Student: The target is a lipoyl-binding domain-containing protein from Alcaligenaceae.

Target sequence: MAKQVRITLPKLSEDFETGTFVAWHKKVGDRVEQGEIVAEIMTDKVNLEIESSASGTVQALLVQEEDSVRVGQELAILEC

Starting binder: SDALTEEQKAEVEELIERLVALYVRLARHKSRPSAAALAGRLARQNLREKVKSERLFEYYFDRFVRRASEVDPNFARNMALGQ

Structure prediction before any mutation:
């Protein structure tokens, strides 16, 4: 049925609501595995590594370096 | 006043350590010039948010570069090259 999964920014700590998107470790077309670190976010308190919530191929990257991001924001689309 | 409290100084020093660690992680996935330039831009953005005095900003940005240079002696050169 649906073969797409959206990766969202999870609430990784109690103090985390917003941050700065630092970098993708993957590009469109790259294969990723569930649990693999795919991106990094910086907050005023901590740096946060984002794990992929699913396995699949990167279909789209919805945010770019230095973007302001918030919990629940969609970051990427995977084709599974 | 331009002066920082001891708590504010500690926060800035912690930020610098996080930025250096971030550079190291970025360099695993980006060229050294690209990683250093991004770390430099993030350092400027984040230090500016915590330190409004231009004099103190320059002081702490220089400290960031020196700390990053301890893990990569070519950091400053790479930062310039990646702009």
């Amino acid at each position: 049925m649906a073969k797409q999964v959206r990766i969202t920014l999870p609430k990784l700590s109690e103090d985390f609501e917003t941050g700065t998107f630092v970098a993708w470790h993957k590009k469109v077309g790259d294969r990723v595995e569930q649990g693999e670190i795919v991106a990094e976010i910086m907050t005023d308190k901590v740096n946060l590594e984002i794990e992929s919530s699913a396995s699949g191929t990167v279909q789209a990257l919805l945010v770019q370096e230095e973007d302001s991001v918030r919990v629940g924001q969609e970051l990427a689309i995977l084709e599974c | 006043s331009d002066a920082l409290t001891e708590e504010q100084k500690a926060e800035v020093e912690e930020l610098i350590e996080r930025l250096v660690a971030l550079y190291v992680r970025l360099a695993r996935h980006k060229s050294r010039p690209s990683a250093a330039a991004l770390a430099g831009r993030l350092a400027r953005q984040n230090l500016r948010e915590k330190v409004k005095s231009e004099r103190l900003f320059e002081y702490y940005f220089d400290r960031f570069v020196r700390r990053a240079s301890e893990v990569d002696p070519n950091f400053a050169r790479n930062m310039a090259l990646g702009q």

Tutor: Every structure and outcome here is a computational prediction, with no experimental measurement behind it.

Student: What does Lys30Arg/Gln45Arg do in the first round?

Tutor: It outperforms the start in silico and becomes the reference. Binder loop position 30 keeps its salt bridge to target Glu65. On helix 2, Gln45 hydrogen-bonds to target Glu66, and Arg45 bonds to that residue's backbone. Added positive charge plausibly suits this acidic patch, though either change could be responsible.

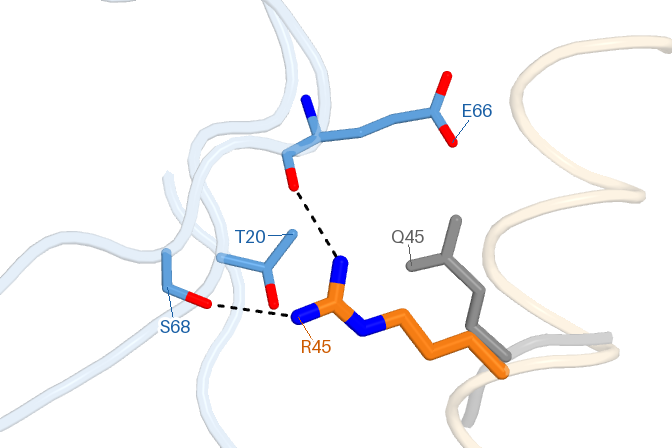
Gln45Arg near target Thr20, Glu66 and Ser68, with the old side chain gray, the new one orange and target residues blue. Throughout, dashed lines are the polar contacts of just the one model drawn; the text goes by what most predictions agree on, which may be fewer bonds.

Student: And Arg18Tyr/Leu19Ile/Arg30Asn/Arg41His?

Tutor: That is a large predicted loss, with no reliable binding pose. In the reference, Arg18 on helix 1 hydrogen-bonds to the target's Thr43–Lys45 backbone and Asn47, while Leu19 rests against target Met42. Arg30 and Arg41 pair with the target's glutamates. Removing so many charged hydrogen-bond donors may be too costly.

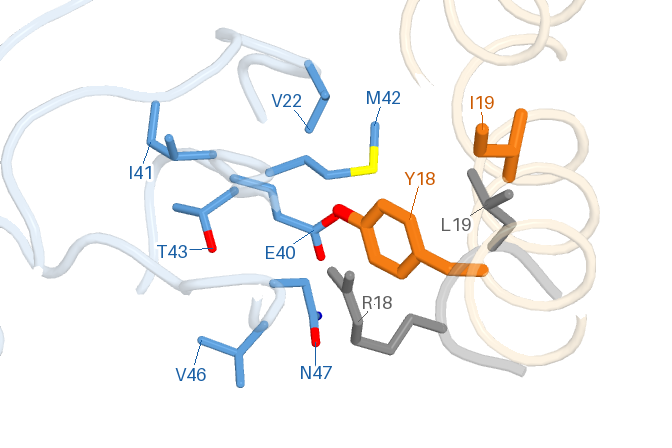
Arg18Tyr/Leu19Ile beside target Met42, Thr43, Val46 and Asn47.

Student: What about Asn46Lys/Met79Phe?

Tutor: The modelled interface improves, and both changes carry forward. Like the asparagine, Lys46 on helix 2 lies against target Met42, but it adds a hydrogen bond to target Thr20, probably through its longer reach. Position 79 has no stable target contact either way, though an indirect contribution remains possible.

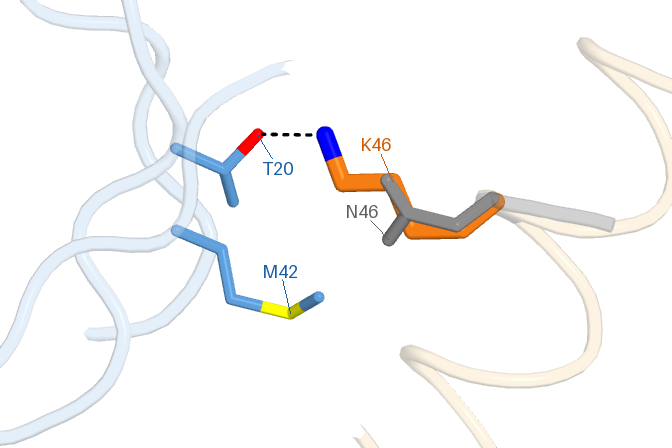
Asn46Lys with target Thr20 and Met42.

Student: How does Leu38Arg/Leu56Asp fare?

Tutor: It underperforms badly in silico, so the reference stays. On helix 2, Arg38 gives up leucine's packing against target Val22 and Glu66 for a salt bridge to Glu65. Position 56, on helix 3, has no lasting target contact, but replacing leucine with a charge might disturb the binder's fold.

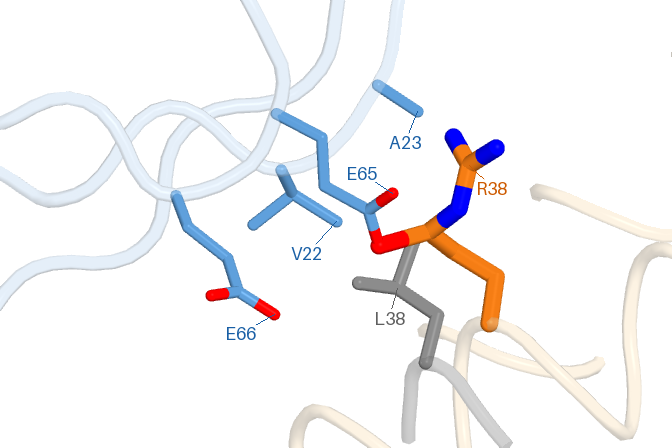
Leu38Arg near target Val22, Ala23, Glu65 and Glu66.

Student: And Val24Ile/Arg28Glu/Leu38Arg/Arg66Glu?

Tutor: A predicted gain, making this the new reference. Here Arg38 packs against target Val22, hydrogen-bonds to its backbone, and forms salt bridges with target Glu65 and Glu66. Binder Arg41 switches from Glu66 to Glu65, and Arg45 pairs with Glu66. Binder positions 24, 28 and 66 make no consistent target contact. Arg38 can evidently fit, which casts suspicion on Leu56Asp in the previous round without proving it.

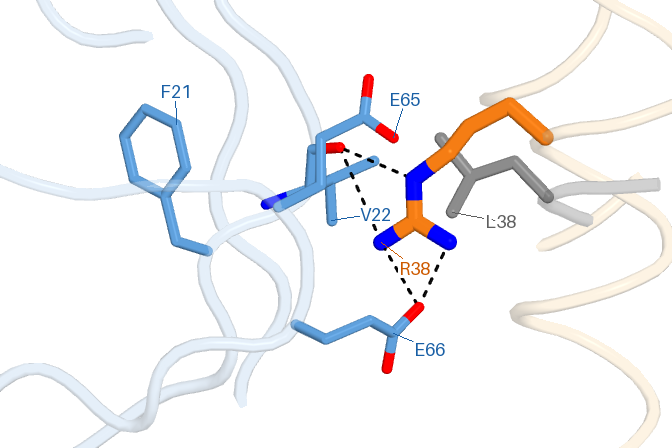
Leu38Arg among target Phe21, Val22, Glu65 and Glu66.

Student: What happens with Leu19Asn/Arg30Phe?

Tutor: The modelled interface deteriorates sharply, leaving no trustworthy pose. Asparagine is a polar replacement for the leucine against target Met42, and phenylalanine cannot reproduce the salt bridge to target Glu65. Both could matter.

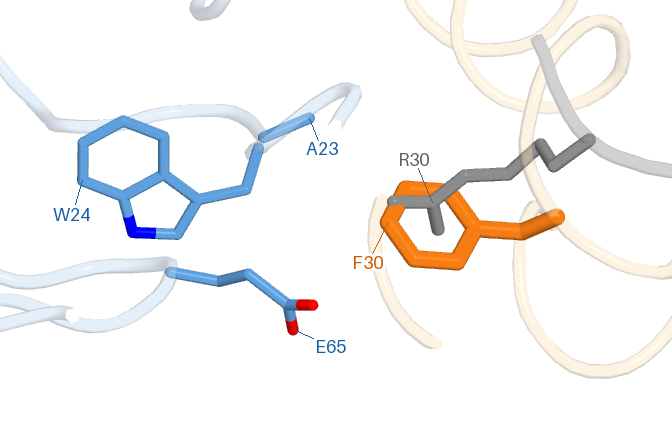
Arg30Phe near target Ala23, Trp24 and Glu65.

Student: And Leu22Arg/Leu26His?

Tutor: Another large predicted loss without a dependable pose. On helix 1, Leu22 normally nestles against target Val22 and Glu40, while Leu26 only grazes the target. Despite the nearby glutamate, this spot may be too hydrophobic for arginine.

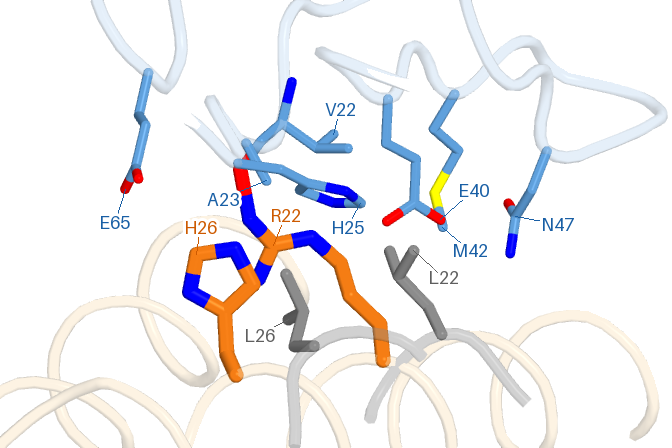
Leu22Arg/Leu26His facing target Val22, Ala23, His25 and Glu40.

Student: What comes of Leu19Phe/Arg25Lys/Arg30Tyr/Arg45Asn?

Tutor: It heavily underperforms the reference in silico. Phe19 still touches target Met42. On helix 1, Arg25 bridges target Glu40 and Glu49, whereas lysine holds only Glu49. Tyr30 trades the Glu65 salt bridge for contacts with target Ala23 and the Trp24 backbone, and Asn45 keeps a hydrogen bond to Glu66 without the charge pairing. The new contacts apparently cannot repay the lost salt bridges.

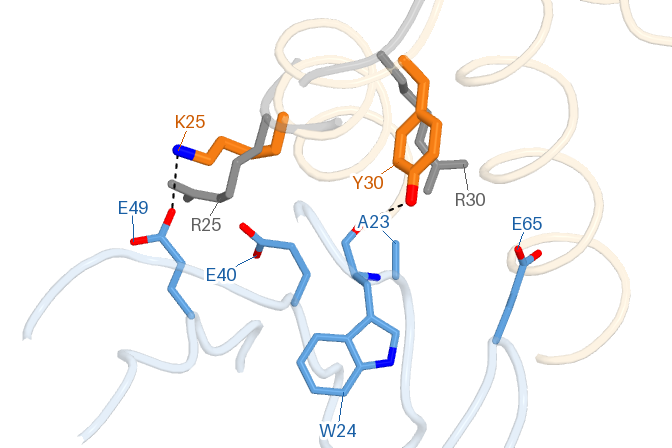
Arg25Lys/Arg30Tyr with target Ala23, Trp24, Glu40, Glu49 and Glu65.

Student: How about Leu19Thr/Lys46Arg?

Tutor: The predicted loss is large. The smaller Thr19 scarcely reaches target Met42. Arg46 stays against Met42 but leaves target Thr20, gaining a salt bridge to Asp44 and a hydrogen bond to the Thr43 backbone. An extra salt bridge guarantees nothing, perhaps because the packing given up matters more.

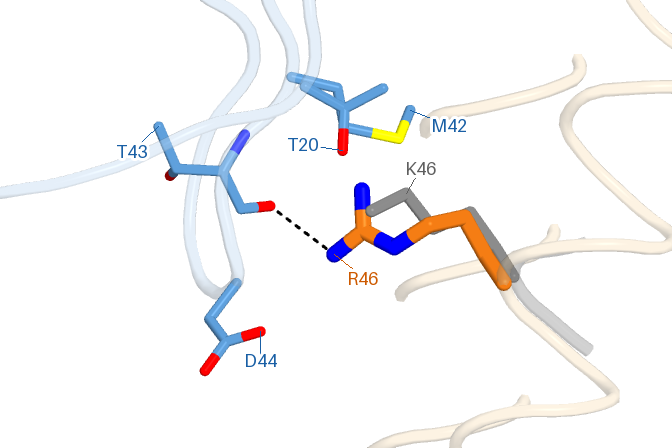
Lys46Arg near target Thr20, Met42, Thr43 and Asp44.

Student: What does Leu22Ile/Arg30Phe give?

Tutor: The modelled interface deteriorates. Ile22 keeps target Val22 but exchanges Glu40 for Asn47, and Phe30 leans on target Ala23 instead of pairing with Glu65. Binder Arg38 also loses its hold on target Val22. Since Phe30 still allows a pose here, the earlier collapse with Leu19Asn/Arg30Phe probably owes something to Asn19.

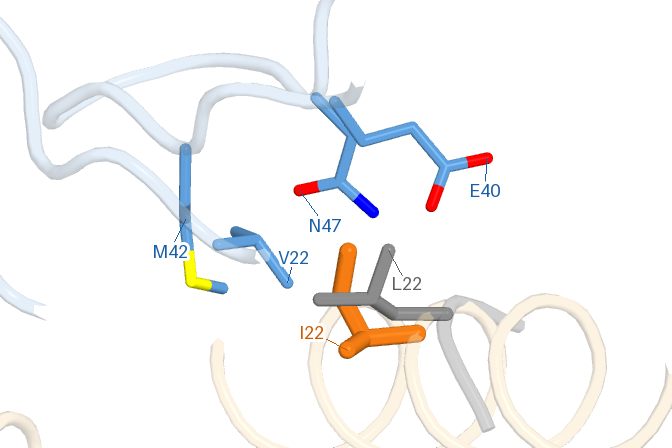
Leu22Ile beside target Val22, Glu40, Met42 and Asn47.

Student: And Leu22Val/Arg25Ser/Leu42Ile/Lys46Gln?

Tutor: This underperforms by a wide margin in silico. Binder Val22 still meets target Val22, but has Met42 in place of Glu40. Ser25 hydrogen-bonds to target Glu40, with arginine's salt bridges gone. On helix 2, Leu42 covers target Val22 and Met42, whereas isoleucine drops Met42 for Glu66. Gln46 retains the bond to target Thr20. Lost charge and altered packing are both plausible causes.

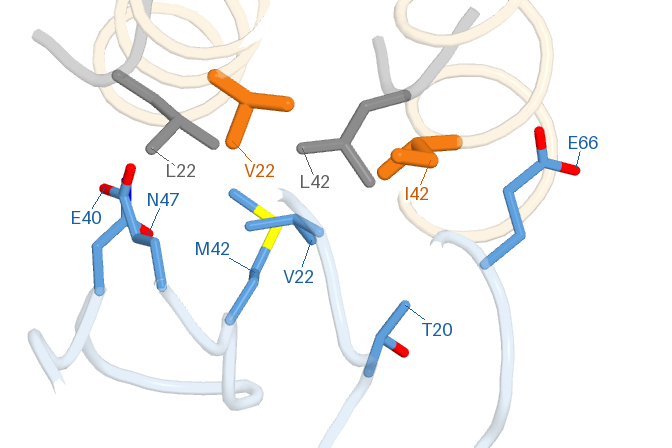
Leu22Val/Leu42Ile around target Val22, Glu40, Met42 and Glu66.

Student: What about Glu13Leu/Arg45Lys?

Tutor: That brings a predicted loss. Lys45 lies against target Glu66 without arginine's salt bridge or backbone hydrogen bond, and binder Arg38 loses packing too. Charge alone seems insufficient here, although Leu13, which has no regular target contact, could contribute indirectly.

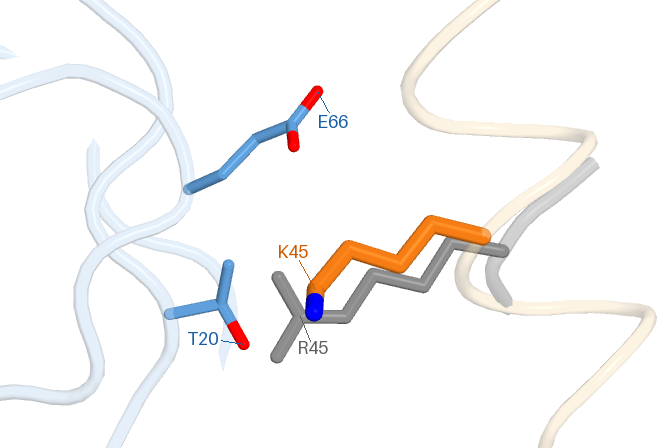
Arg45Lys near target Thr20 and Glu66.

Student: And Arg45Ile/Lys46Asn?

Tutor: The modelled interface deteriorates severely, and no convincing pose emerges. Isoleucine cannot make arginine's polar contacts with target Glu66, and position 46 returns to the residue that lacked the bond to target Thr20. Losing neighboring positive charges may unmoor helix 2.

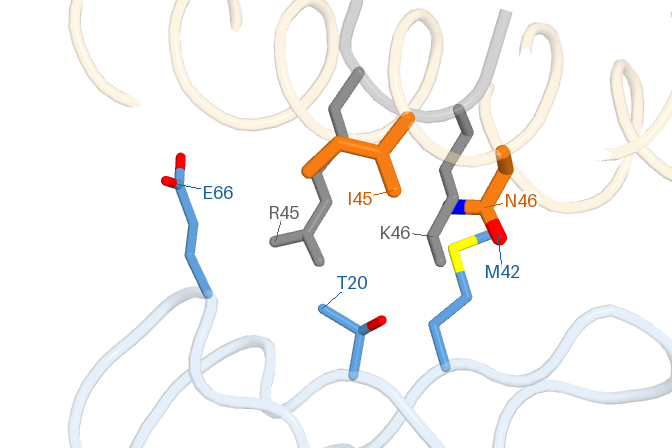
Arg45Ile/Lys46Asn facing target Thr20, Met42 and Glu66.

Student: How does Leu22Met/His29Leu/Leu42Asn/Arg45His compare?

Tutor: It underperforms in silico. Met22 keeps leucine's contacts and spreads to target Met42 and Asn47, while Leu29, like histidine, sits against target His25. But Asn42 lets go of Met42, and His45 only brushes target Thr20 and Glu66. Those helix 2 losses may outweigh anything methionine adds.

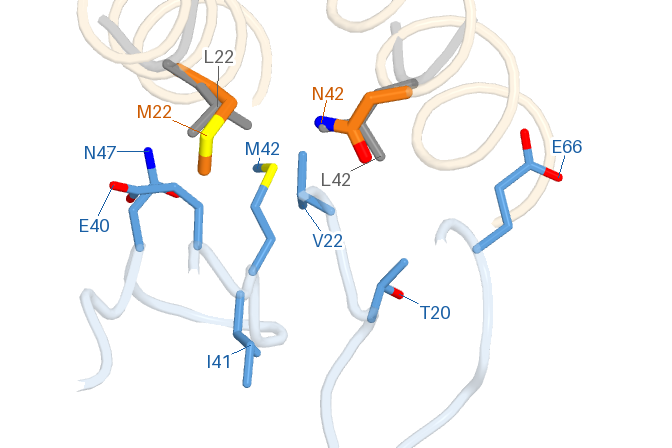
Leu22Met/Leu42Asn near target Val22, Glu40, Met42 and Asn47.

Student: What does Leu15Phe/Arg25Tyr do?

Tutor: It causes a large predicted loss, with no credible pose. Leu15 on helix 1 hardly contacts target Met42, so its contacts explain little. Tyrosine cannot replace Arg25's salt bridges to target Glu40 and Glu49, a likely cause, though the added bulk at 15 could also interfere.

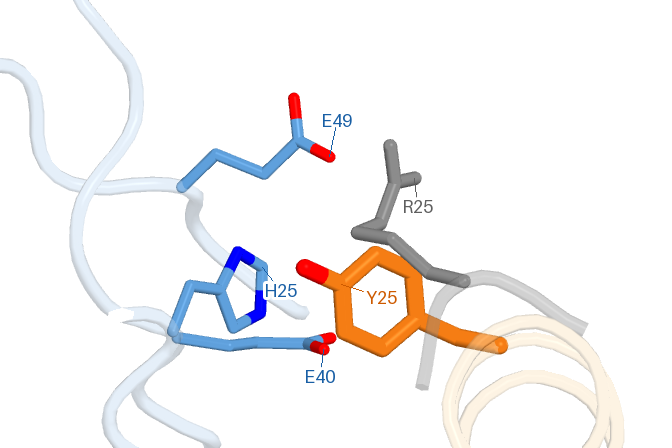
Arg25Tyr near target His25, Glu40 and Glu49.

Student: And Val12Ile/His29Arg/Arg38Leu/Ser69Ala?

Tutor: The modelled interface deteriorates. Leu38 packs against target Val22 and Glu66, but lacks arginine's backbone hydrogen bond and salt bridges. Arg29 maintains contact with target His25, and positions 12 and 69 have no persistent target contact. Elsewhere, binder Arg25 loses target Glu49, and binder Glu11 approaches the like-charged target Asp44. This supports Arg38 without isolating it.

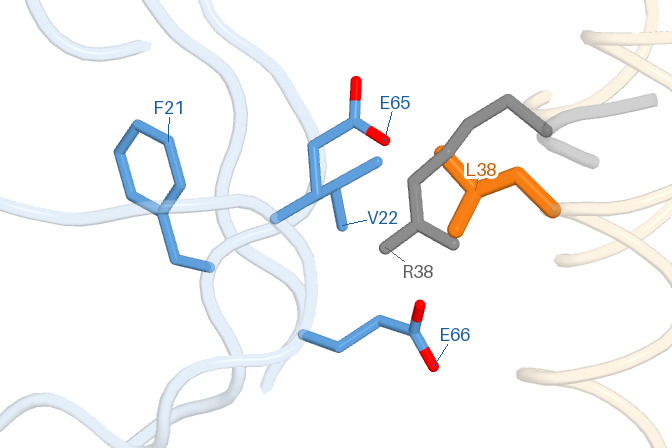
Arg38Leu among target Phe21, Val22, Glu65 and Glu66.

Student: Which design is best overall?

Tutor: The reference from round five, which far outperforms the start in silico and has a confidently predicted interface. It carries Val24Ile/Arg28Glu/Lys30Arg/Leu38Arg/Gln45Arg/Asn46Lys/Arg66Glu/Met79Phe.

Final sequence: SDALTEEQKAEVEELIERLVALYIRLAEHRSRPSAAARAGRLARRKLREKVKSERLFEYYFDRFVERASEVDPNFARNFALGQ

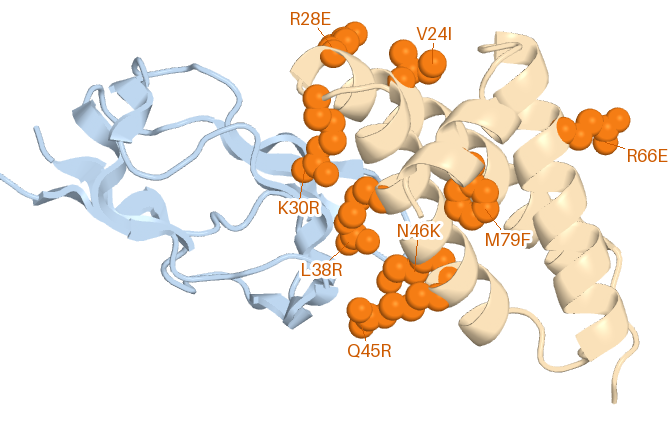
The final complex, with the target pale blue, the binder pale orange and side chains that differ from the start as orange spheres.

Student: So what does this target want from a binder?

Tutor: The predictions favor a hydrophobic center ringed by long, positive side chains. Binder leucines 19, 22 and 42 cover target Val22 and Met42. Binder Arg18 hydrogen-bonds to the target's Thr43–Asn47 stretch, and Arg25 bridges target Glu40 and Glu49. Arginines 30, 38, 41 and 45 engage target Glu65 and Glu66, while Lys46 reaches target Thr20 and lies against Met42.

They disfavor polar or beta-branched replacements for the central leucines, neutral residues in place of the arginines, and treating lysine and arginine as interchangeable. Because every round combines changes, these preferences are firmer as a pattern than at any single position.